Biochemist: The target is an HTH-type FeoC domain-containing transcriptional regulator from Pseudomonadota: MILSELRNYLQDKRRVTLNDLVLHFHVDANALRGMLGKWISKGKVRISPAGSNCGSSCCKCDPLLTEIYEWVD

The starting antibody Fv, numbered sequentially along its heavy (HC) and light (LC) chains, is: VH: EVQLVQSGAEVKKPGESLKISCKGSGYTFTSNQIGWVRQMPGKGLEWMGIITIKYGRTRYSPSFQGQVTISADKSITTAYLQWSSLKASDTAMYYCARLILDTHYTIDYWGQGTLVTVSS VL: DIVMTQTPLSSPVTLGQPASISCRSSQSLVHSEGYSPLSWLQQRPGQPPRLLIYKASNRDSGVPDRFSGSGAGTDFTLKISRVEAEDVGVYYCMQNIKTPYTFGGGTKVEIK

Here is the predicted structure of the unmutated complex.
Amino acid sequence: MILSELRNYLQDKRRVTLNDLVLHFHVDANALRGMLGKWISKGKVRISPAGSNCGSSCCKCDPLLTEIYEWVD
Amino acid sequence: EVQLVQSGAEVKKPGESLKISCKGSGYTFTSNQIGWVRQMPGKGLEWMGIITIKYGRTRYSPSFQGQVTISADKSITTAYLQWSSLKASDTAMYYCARLILDTHYTIDYWGQGTLVTVSS
Amino acid sequence: DIVMTQTPLSSPVTLGQPASISCRSSQSLVHSEGYSPLSWLQQRPGQPPRLLIYKASNRDSGVPDRFSGSGAGTDFTLKISRVEAEDVGVYYCMQNIKTPYTFGGGTKVEIK
């Protein structure tokens, strides 16, 4: 249920931060990482190459805000 | 038009249970989240928690975890805030509010409030 | 938790004059996509809060253009260019970047 909804959400949004997923689903970050790992192992999701996009000088590199996941067609 | 209509004021005694409601209309109720905000007399705003209507998942502020229960009934487009045992310190105004994450990233509509008074 | 600090606590203002309210967060509010989930709310006496500004600088529908928001990162400002009688109330900033969502302590705007 939540695993398939996570897939559908990523398929629709294409690219999200881990924090976006926490706020959308209200699921703990570590649980989401586990679910994302299942989709990564199936080749449907990847960690974005731009995952450290904390680029502004006003930003601390919080992992929730810098972990970016992408849907793979 | 979007409306959040809350149940009426309550006068209760310590130890009693209470469930207040927030009925949403004018939008697809399952598309958004409903949060609850407390305002103690003469004080500021405090976020209590939130529910995803579509998934039924809740997230509470640490200060309110275990103190209240947030729930919803999709069939009547209504969210709830519930206490199993009220305390005098629960006397406050309680607002429900709609959270929109994908465009505004904020609360865009507020209910009218439900005044809860807990006294002996 | 992200602490939101508002100043001033009270802002008495002459009708038609500007008002400026500051909000500072204990942590950066910058989302990796470049926006800040920081909003400003107005609570008129006896009324529920009302959204004025979202994502730091966007006016909500129906909000007069005398209200403007600015800032990024940790420092944010709400300005009222010409205060009117209906602007009396308490103004709050709120962050929605991380749970628990948190509000500033409020700023009371009143006519002197």

Structural biologist: All structures and binding outcomes here are computational predictions, and none has been measured.

Biochemist: Is HC Thr52→Leu enhancing, neutral or detrimental for affinity?

Structural biologist: Strongly detrimental, by prediction. This CDR-H2 threonine rests against target His26, and with leucine the complex cannot be modelled reliably. A larger, purely nonpolar side chain may fit poorly beside that ring.

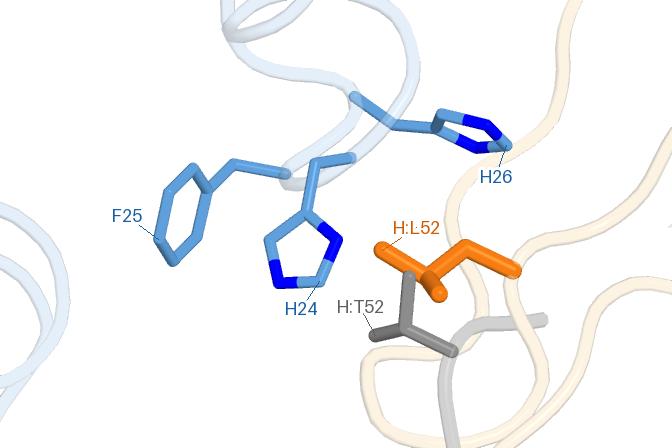
HC Thr52→Leu, with the old side chain gray, the new one orange, and target His24, Phe25 and His26 blue. Here and below, any dashes link polar atoms that lie close in one sampled model; only those that persist from model to model count as bonds in the text.

Biochemist: Would HC Ile50→His be worth keeping?

Structural biologist: No, predicted binding declines sharply. This CDR-H2 isoleucine also lies against target His26, and histidine leaves no dependable binding mode. The target ring may need a nonpolar surface here.

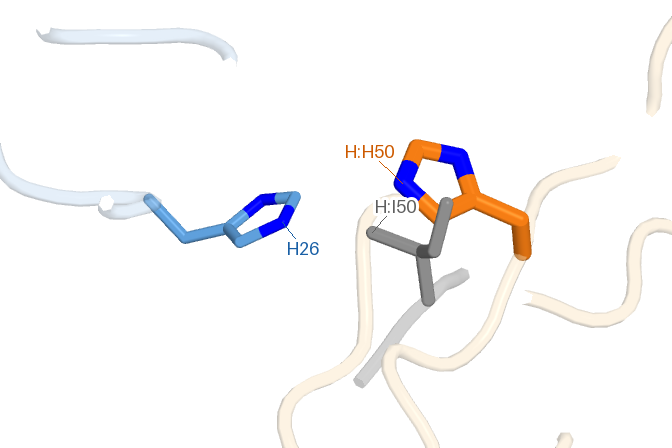
HC Ile50→His with target His26.

Biochemist: Is HC Arg57→Trp worse at binding than the template, our best design so far?

Structural biologist: Yes, it is predicted to be far worse. The CDR-H2 arginine leans on target Val27. Tryptophan is more rigid and uncharged, but its placement is too uncertain to show which difference matters.

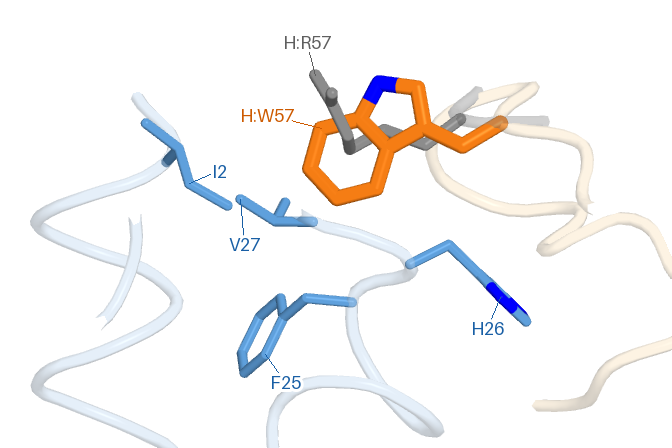
HC Arg57→Trp with target Ile2, Phe25, His26 and Val27.

Biochemist: How would you classify HC Asp102→Thr?

Structural biologist: Very detrimental to computed binding. The CDR-H3 aspartate only grazes target Lys13, yet threonine yields no convincing complex. That faint contact doesn't explain the loss.

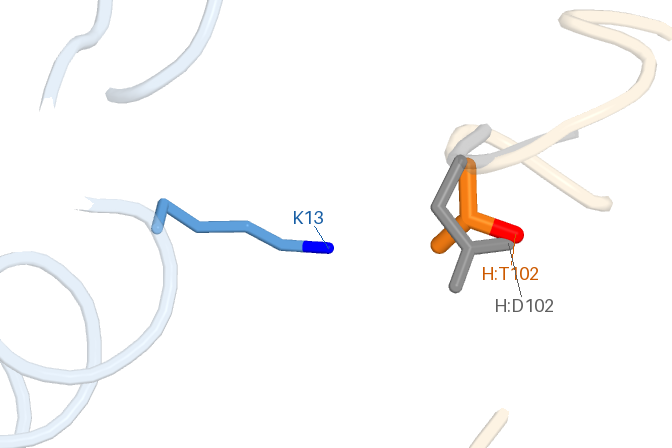
HC Asp102→Thr, overlaid on the template's pose, with target Lys13.

Biochemist: If we adopt LC His31→Leu, is it worth retaining?

Structural biologist: No, expected binding falls steeply. This CDR-L1 histidine hydrogen-bonds to Asp20 on a target helix. Leucine's side chain cannot, which may be why the design has no reliable placement.

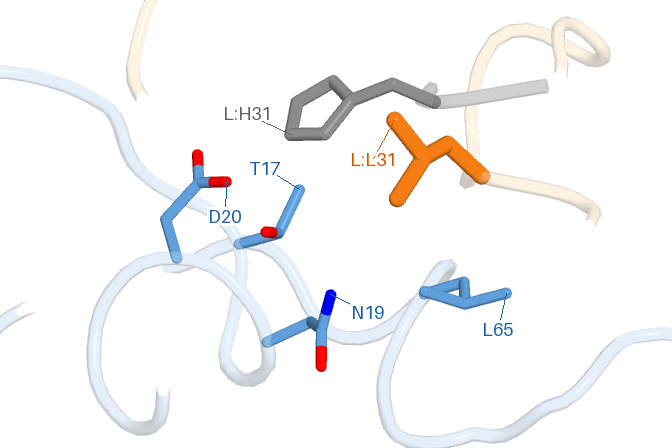
LC His31→Leu with target Thr17, Asn19, Asp20 and Leu65.

Biochemist: Is a design with HC Gln33→His, HC Leu101→Ile and LC Lys98→Leu worse than the template?

Structural biologist: No, predicted binding is about equivalent, so the template stays. In CDR-H1, His33 keeps glutamine's hydrogen bonds to the backbone of target Leu23 and His24 but loses the bond to His26. In CDR-H3, Ile101 gives up packing against target Leu23 and merely brushes Tyr9 and His24, while HC Tyr105 takes up contact with Leu23. In CDR-L3, Leu98 trades a salt bridge with target Asp62 for packing against Asp62, Leu64 and Leu65. Gains and losses may cancel.

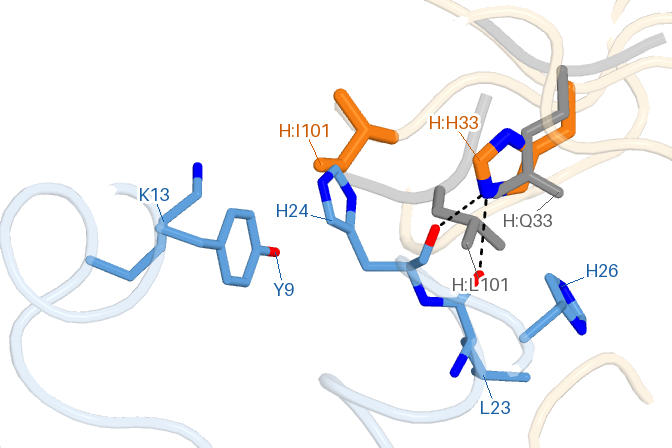
HC Gln33→His and Leu101→Ile with target Tyr9, Lys13, Leu23, His24 and His26.

Biochemist: Does HC Lys54→His enhance affinity, reduce it or leave it alone?

Structural biologist: It greatly reduces predicted affinity, leaving no trustworthy complex. This CDR-H2 lysine has no persistent target contact in the template, so its contacts here offer no explanation.

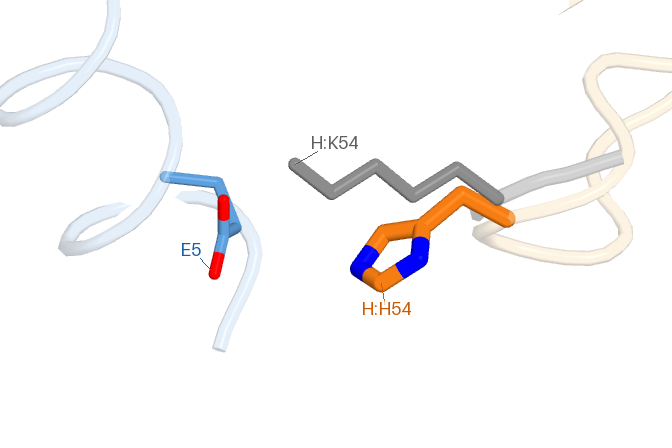
HC Lys54→His, overlaid on the template's pose, with target Glu5.

Biochemist: Would HC Gln33→His be worth keeping on its own?

Structural biologist: No, modelled binding declines, and the binding mode becomes uncertain. Glutamine's flexible amide reaches both the target backbone and His26. Histidine misses His26 in the earlier combination, so its ring may be an incomplete substitute.

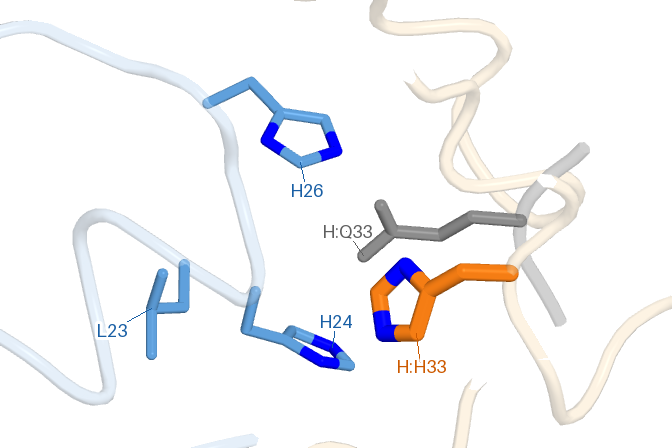
HC Gln33→His with target Leu23, His24 and His26.

Biochemist: Does HC Leu101→Pro bind worse than the template?

Structural biologist: No, it is predicted to bind better and becomes the template. Leucine lies against target Leu23, whereas proline makes no lasting contact and HC Tyr105 packs there instead. Proline may stiffen CDR-H3 in a useful shape. The tyrosine contact also appears in the neutral design containing HC Ile101, so it may not be the whole explanation.

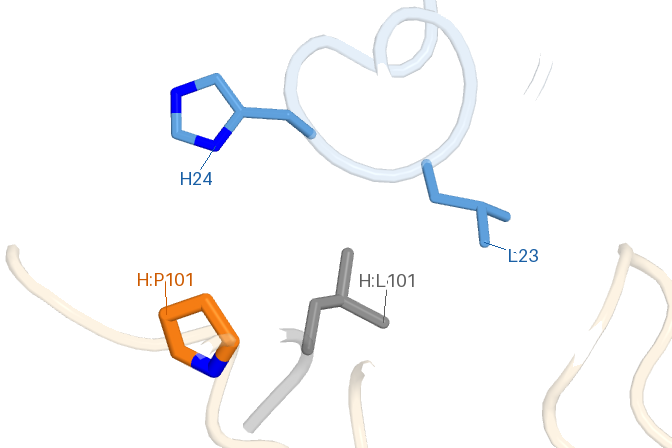
HC Leu101→Pro with target Leu23 and His24.

Biochemist: How would you classify HC Thr52→Leu, HC Tyr105→Asp and LC Asn96→Leu together?

Structural biologist: Severely detrimental in the prediction, with no credible complex. In the template, HC Thr52 meets target His26, HC Tyr105 covers target Leu23, and LC Asn96 in CDR-L3 skims that leucine. Aspartate probably suits this nonpolar spot poorly, but Thr52→Leu is already damaging alone, so the others' shares are unknown.

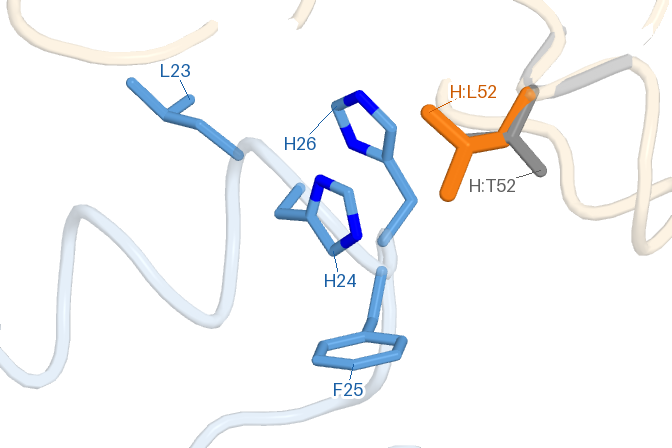
HC Thr52→Leu, overlaid on the template's pose, with target Leu23, His24, Phe25 and His26.

Biochemist: Is HC Arg57→Phe a substitution to keep?

Structural biologist: Yes, computed binding improves, making this the template. Phenylalanine preserves arginine's packing against target Val27. Nearby, HC Thr52 gains contact with target Phe25, and HC Lys54 forms a salt bridge with target Glu5. A phenyl ring may settle CDR-H2 against this nonpolar patch, though tryptophan's result suggests that aromatic character alone is insufficient.

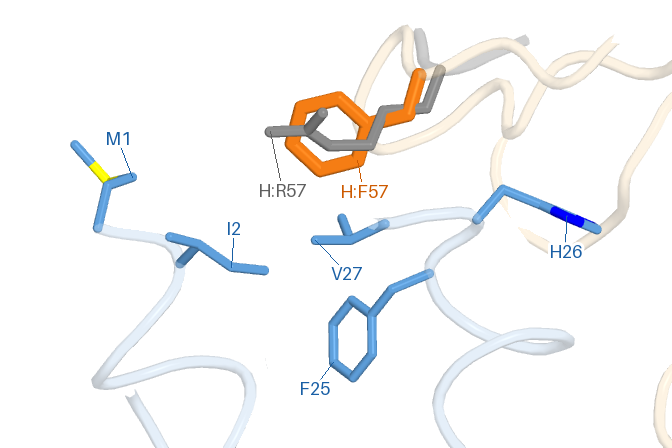
HC Arg57→Phe with target Met1, Ile2, Phe25, His26 and Val27.

Biochemist: Is binding worse with HC Asn32→His, HC Arg59→Ser and LC Ile97→Leu?

Structural biologist: No, it is predicted to be better, and all three enter the template. HC position 32, in CDR-H1, has no stable target contact before or after. In CDR-H2, Ser59 still packs against target His26 but replaces arginine's hydrogen bond to the Val27 backbone with one to His26. In CDR-L3, Leu97 retains both its backbone hydrogen bond to target Asn19 and the packing against Leu65. The small hydroxyl may suit His26, but no substitution can be credited individually.

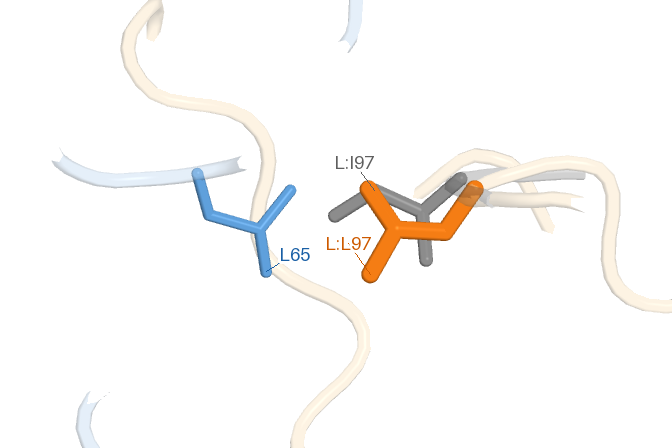
LC Ile97→Leu with target Leu65.

Biochemist: Are HC Tyr55→Asn, LC Leu97→Tyr and LC Tyr101→Trp together enhancing, neutral or detrimental?

Structural biologist: Highly detrimental to expected binding. HC Tyr55 in CDR-H2 lies against target Glu5, His24 and Phe25 and hydrogen-bonds to His24. In CDR-L3, Leu97 and Tyr101 meet target Leu65 and Leu23, respectively. The new design cannot be placed with confidence, so lost aromatic packing and light-chain crowding are only possible causes.

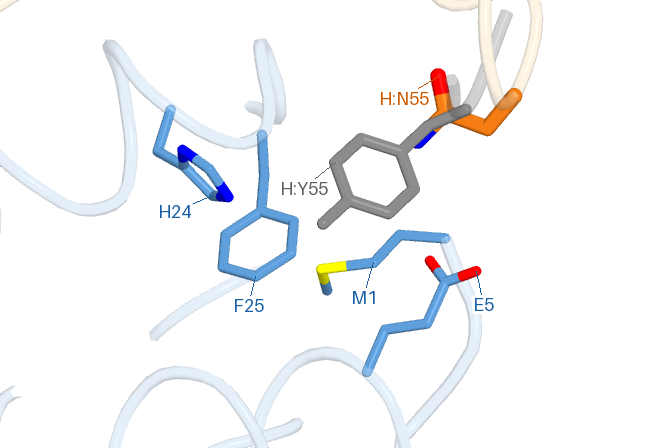
HC Tyr55→Asn with target Met1, Glu5, His24 and Phe25.

Biochemist: Would HC His104→Leu be worth adopting?

Structural biologist: No, predicted binding declines. This CDR-H3 histidine lightly touches target Asp20 and Leu23, while leucine holds no consistent contact. A polar residue may be preferable near the aspartate, though such faint contacts are thin evidence.

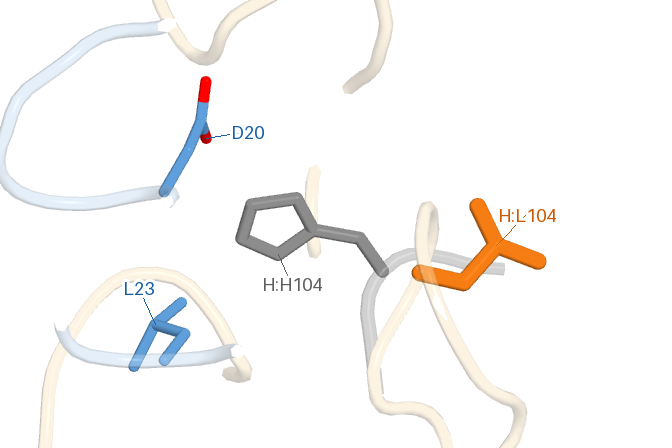
HC His104→Leu with target Asp20 and Leu23.

Biochemist: Is the design with HC Tyr55→Gln, HC Phe57→Trp and HC Tyr105→Ile worse than the template?

Structural biologist: Yes, its computed binding is much worse. HC Gln55 touches and hydrogen-bonds to target Glu5 but loses tyrosine's hold on His24 and Phe25. HC Trp57 adds target Phe25 to the Ile2 and Val27 contacts that phenylalanine makes in this template. HC Ile105 keeps target Leu23 but loses His24, and the hydrogen bond from HC Ser59 to target His26 disappears. The losses around His24 and His26 plausibly outweigh the additions, although the substitutions' effects cannot be separated.

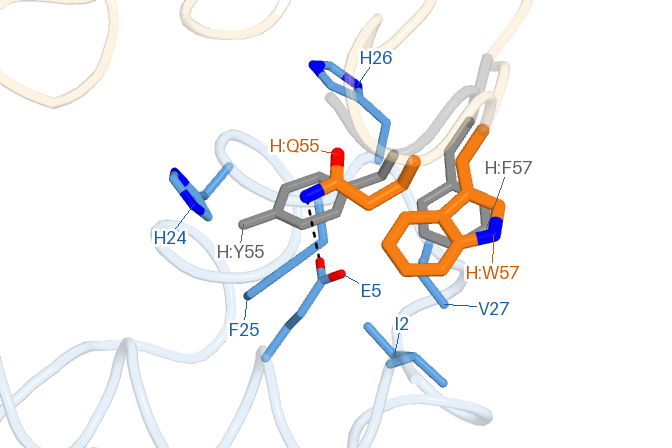
HC Phe57→Trp and Tyr55→Gln with target Ile2, Glu5, His24, Phe25, His26 and Val27.

Biochemist: Which design is best overall?

Structural biologist: The one carrying HC Asn32→His, Arg57→Phe, Arg59→Ser and Leu101→Pro, plus LC Ile97→Leu. It is predicted to bind far better than the start, with moderate confidence in its interface. Its sequence is: VH: EVQLVQSGAEVKKPGESLKISCKGSGYTFTSHQIGWVRQMPGKGLEWMGIITIKYGFTSYSPSFQGQVTISADKSITTAYLQWSSLKASDTAMYYCARLIPDTHYTIDYWGQGTLVTVSS VL: DIVMTQTPLSSPVTLGQPASISCRSSQSLVHSEGYSPLSWLQQRPGQPPRLLIYKASNRDSGVPDRFSGSGAGTDFTLKISRVEAEDVGVYYCMQNLKTPYTFGGGTKVEIK

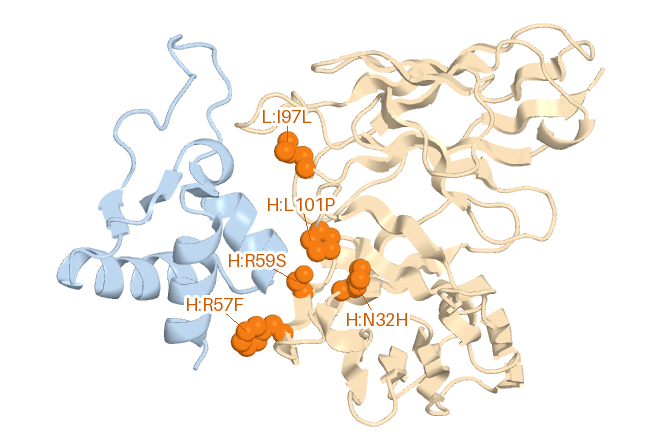
The final complex, with the target pale blue, the binder pale orange and side chains that differ from the start as orange spheres.

Biochemist: What does this target want from a binder?

Structural biologist: The predictions favor a close fit around target Leu23 through Val27. Target His26 takes hydrogen bonds from HC Gln33 and Ser59 and packing from the compact HC Ile50 and Thr52. Aromatic rings cover its neighbors: HC Tyr55 at target His24 and Phe25, HC Phe57 at target Ile2 and Val27, and HC Tyr105 and LC Tyr101 at target Leu23. Proline is favored over leucine at HC 101, perhaps for loop shape.

Around this core, LC Leu97 meets target Asn19 and Leu65, while target Glu5, Asp20 and Asp62 find charged or polar partners in HC Lys54, LC His31 and LC Lys98, respectively.

The predictions disfavor histidine alone at HC 33, 50 or 54, leucine at HC 52, HC 104 or LC 31, tryptophan at HC 57 and threonine at HC 102. They also argue against replacing the interface tyrosines, though that evidence comes only from combined substitutions.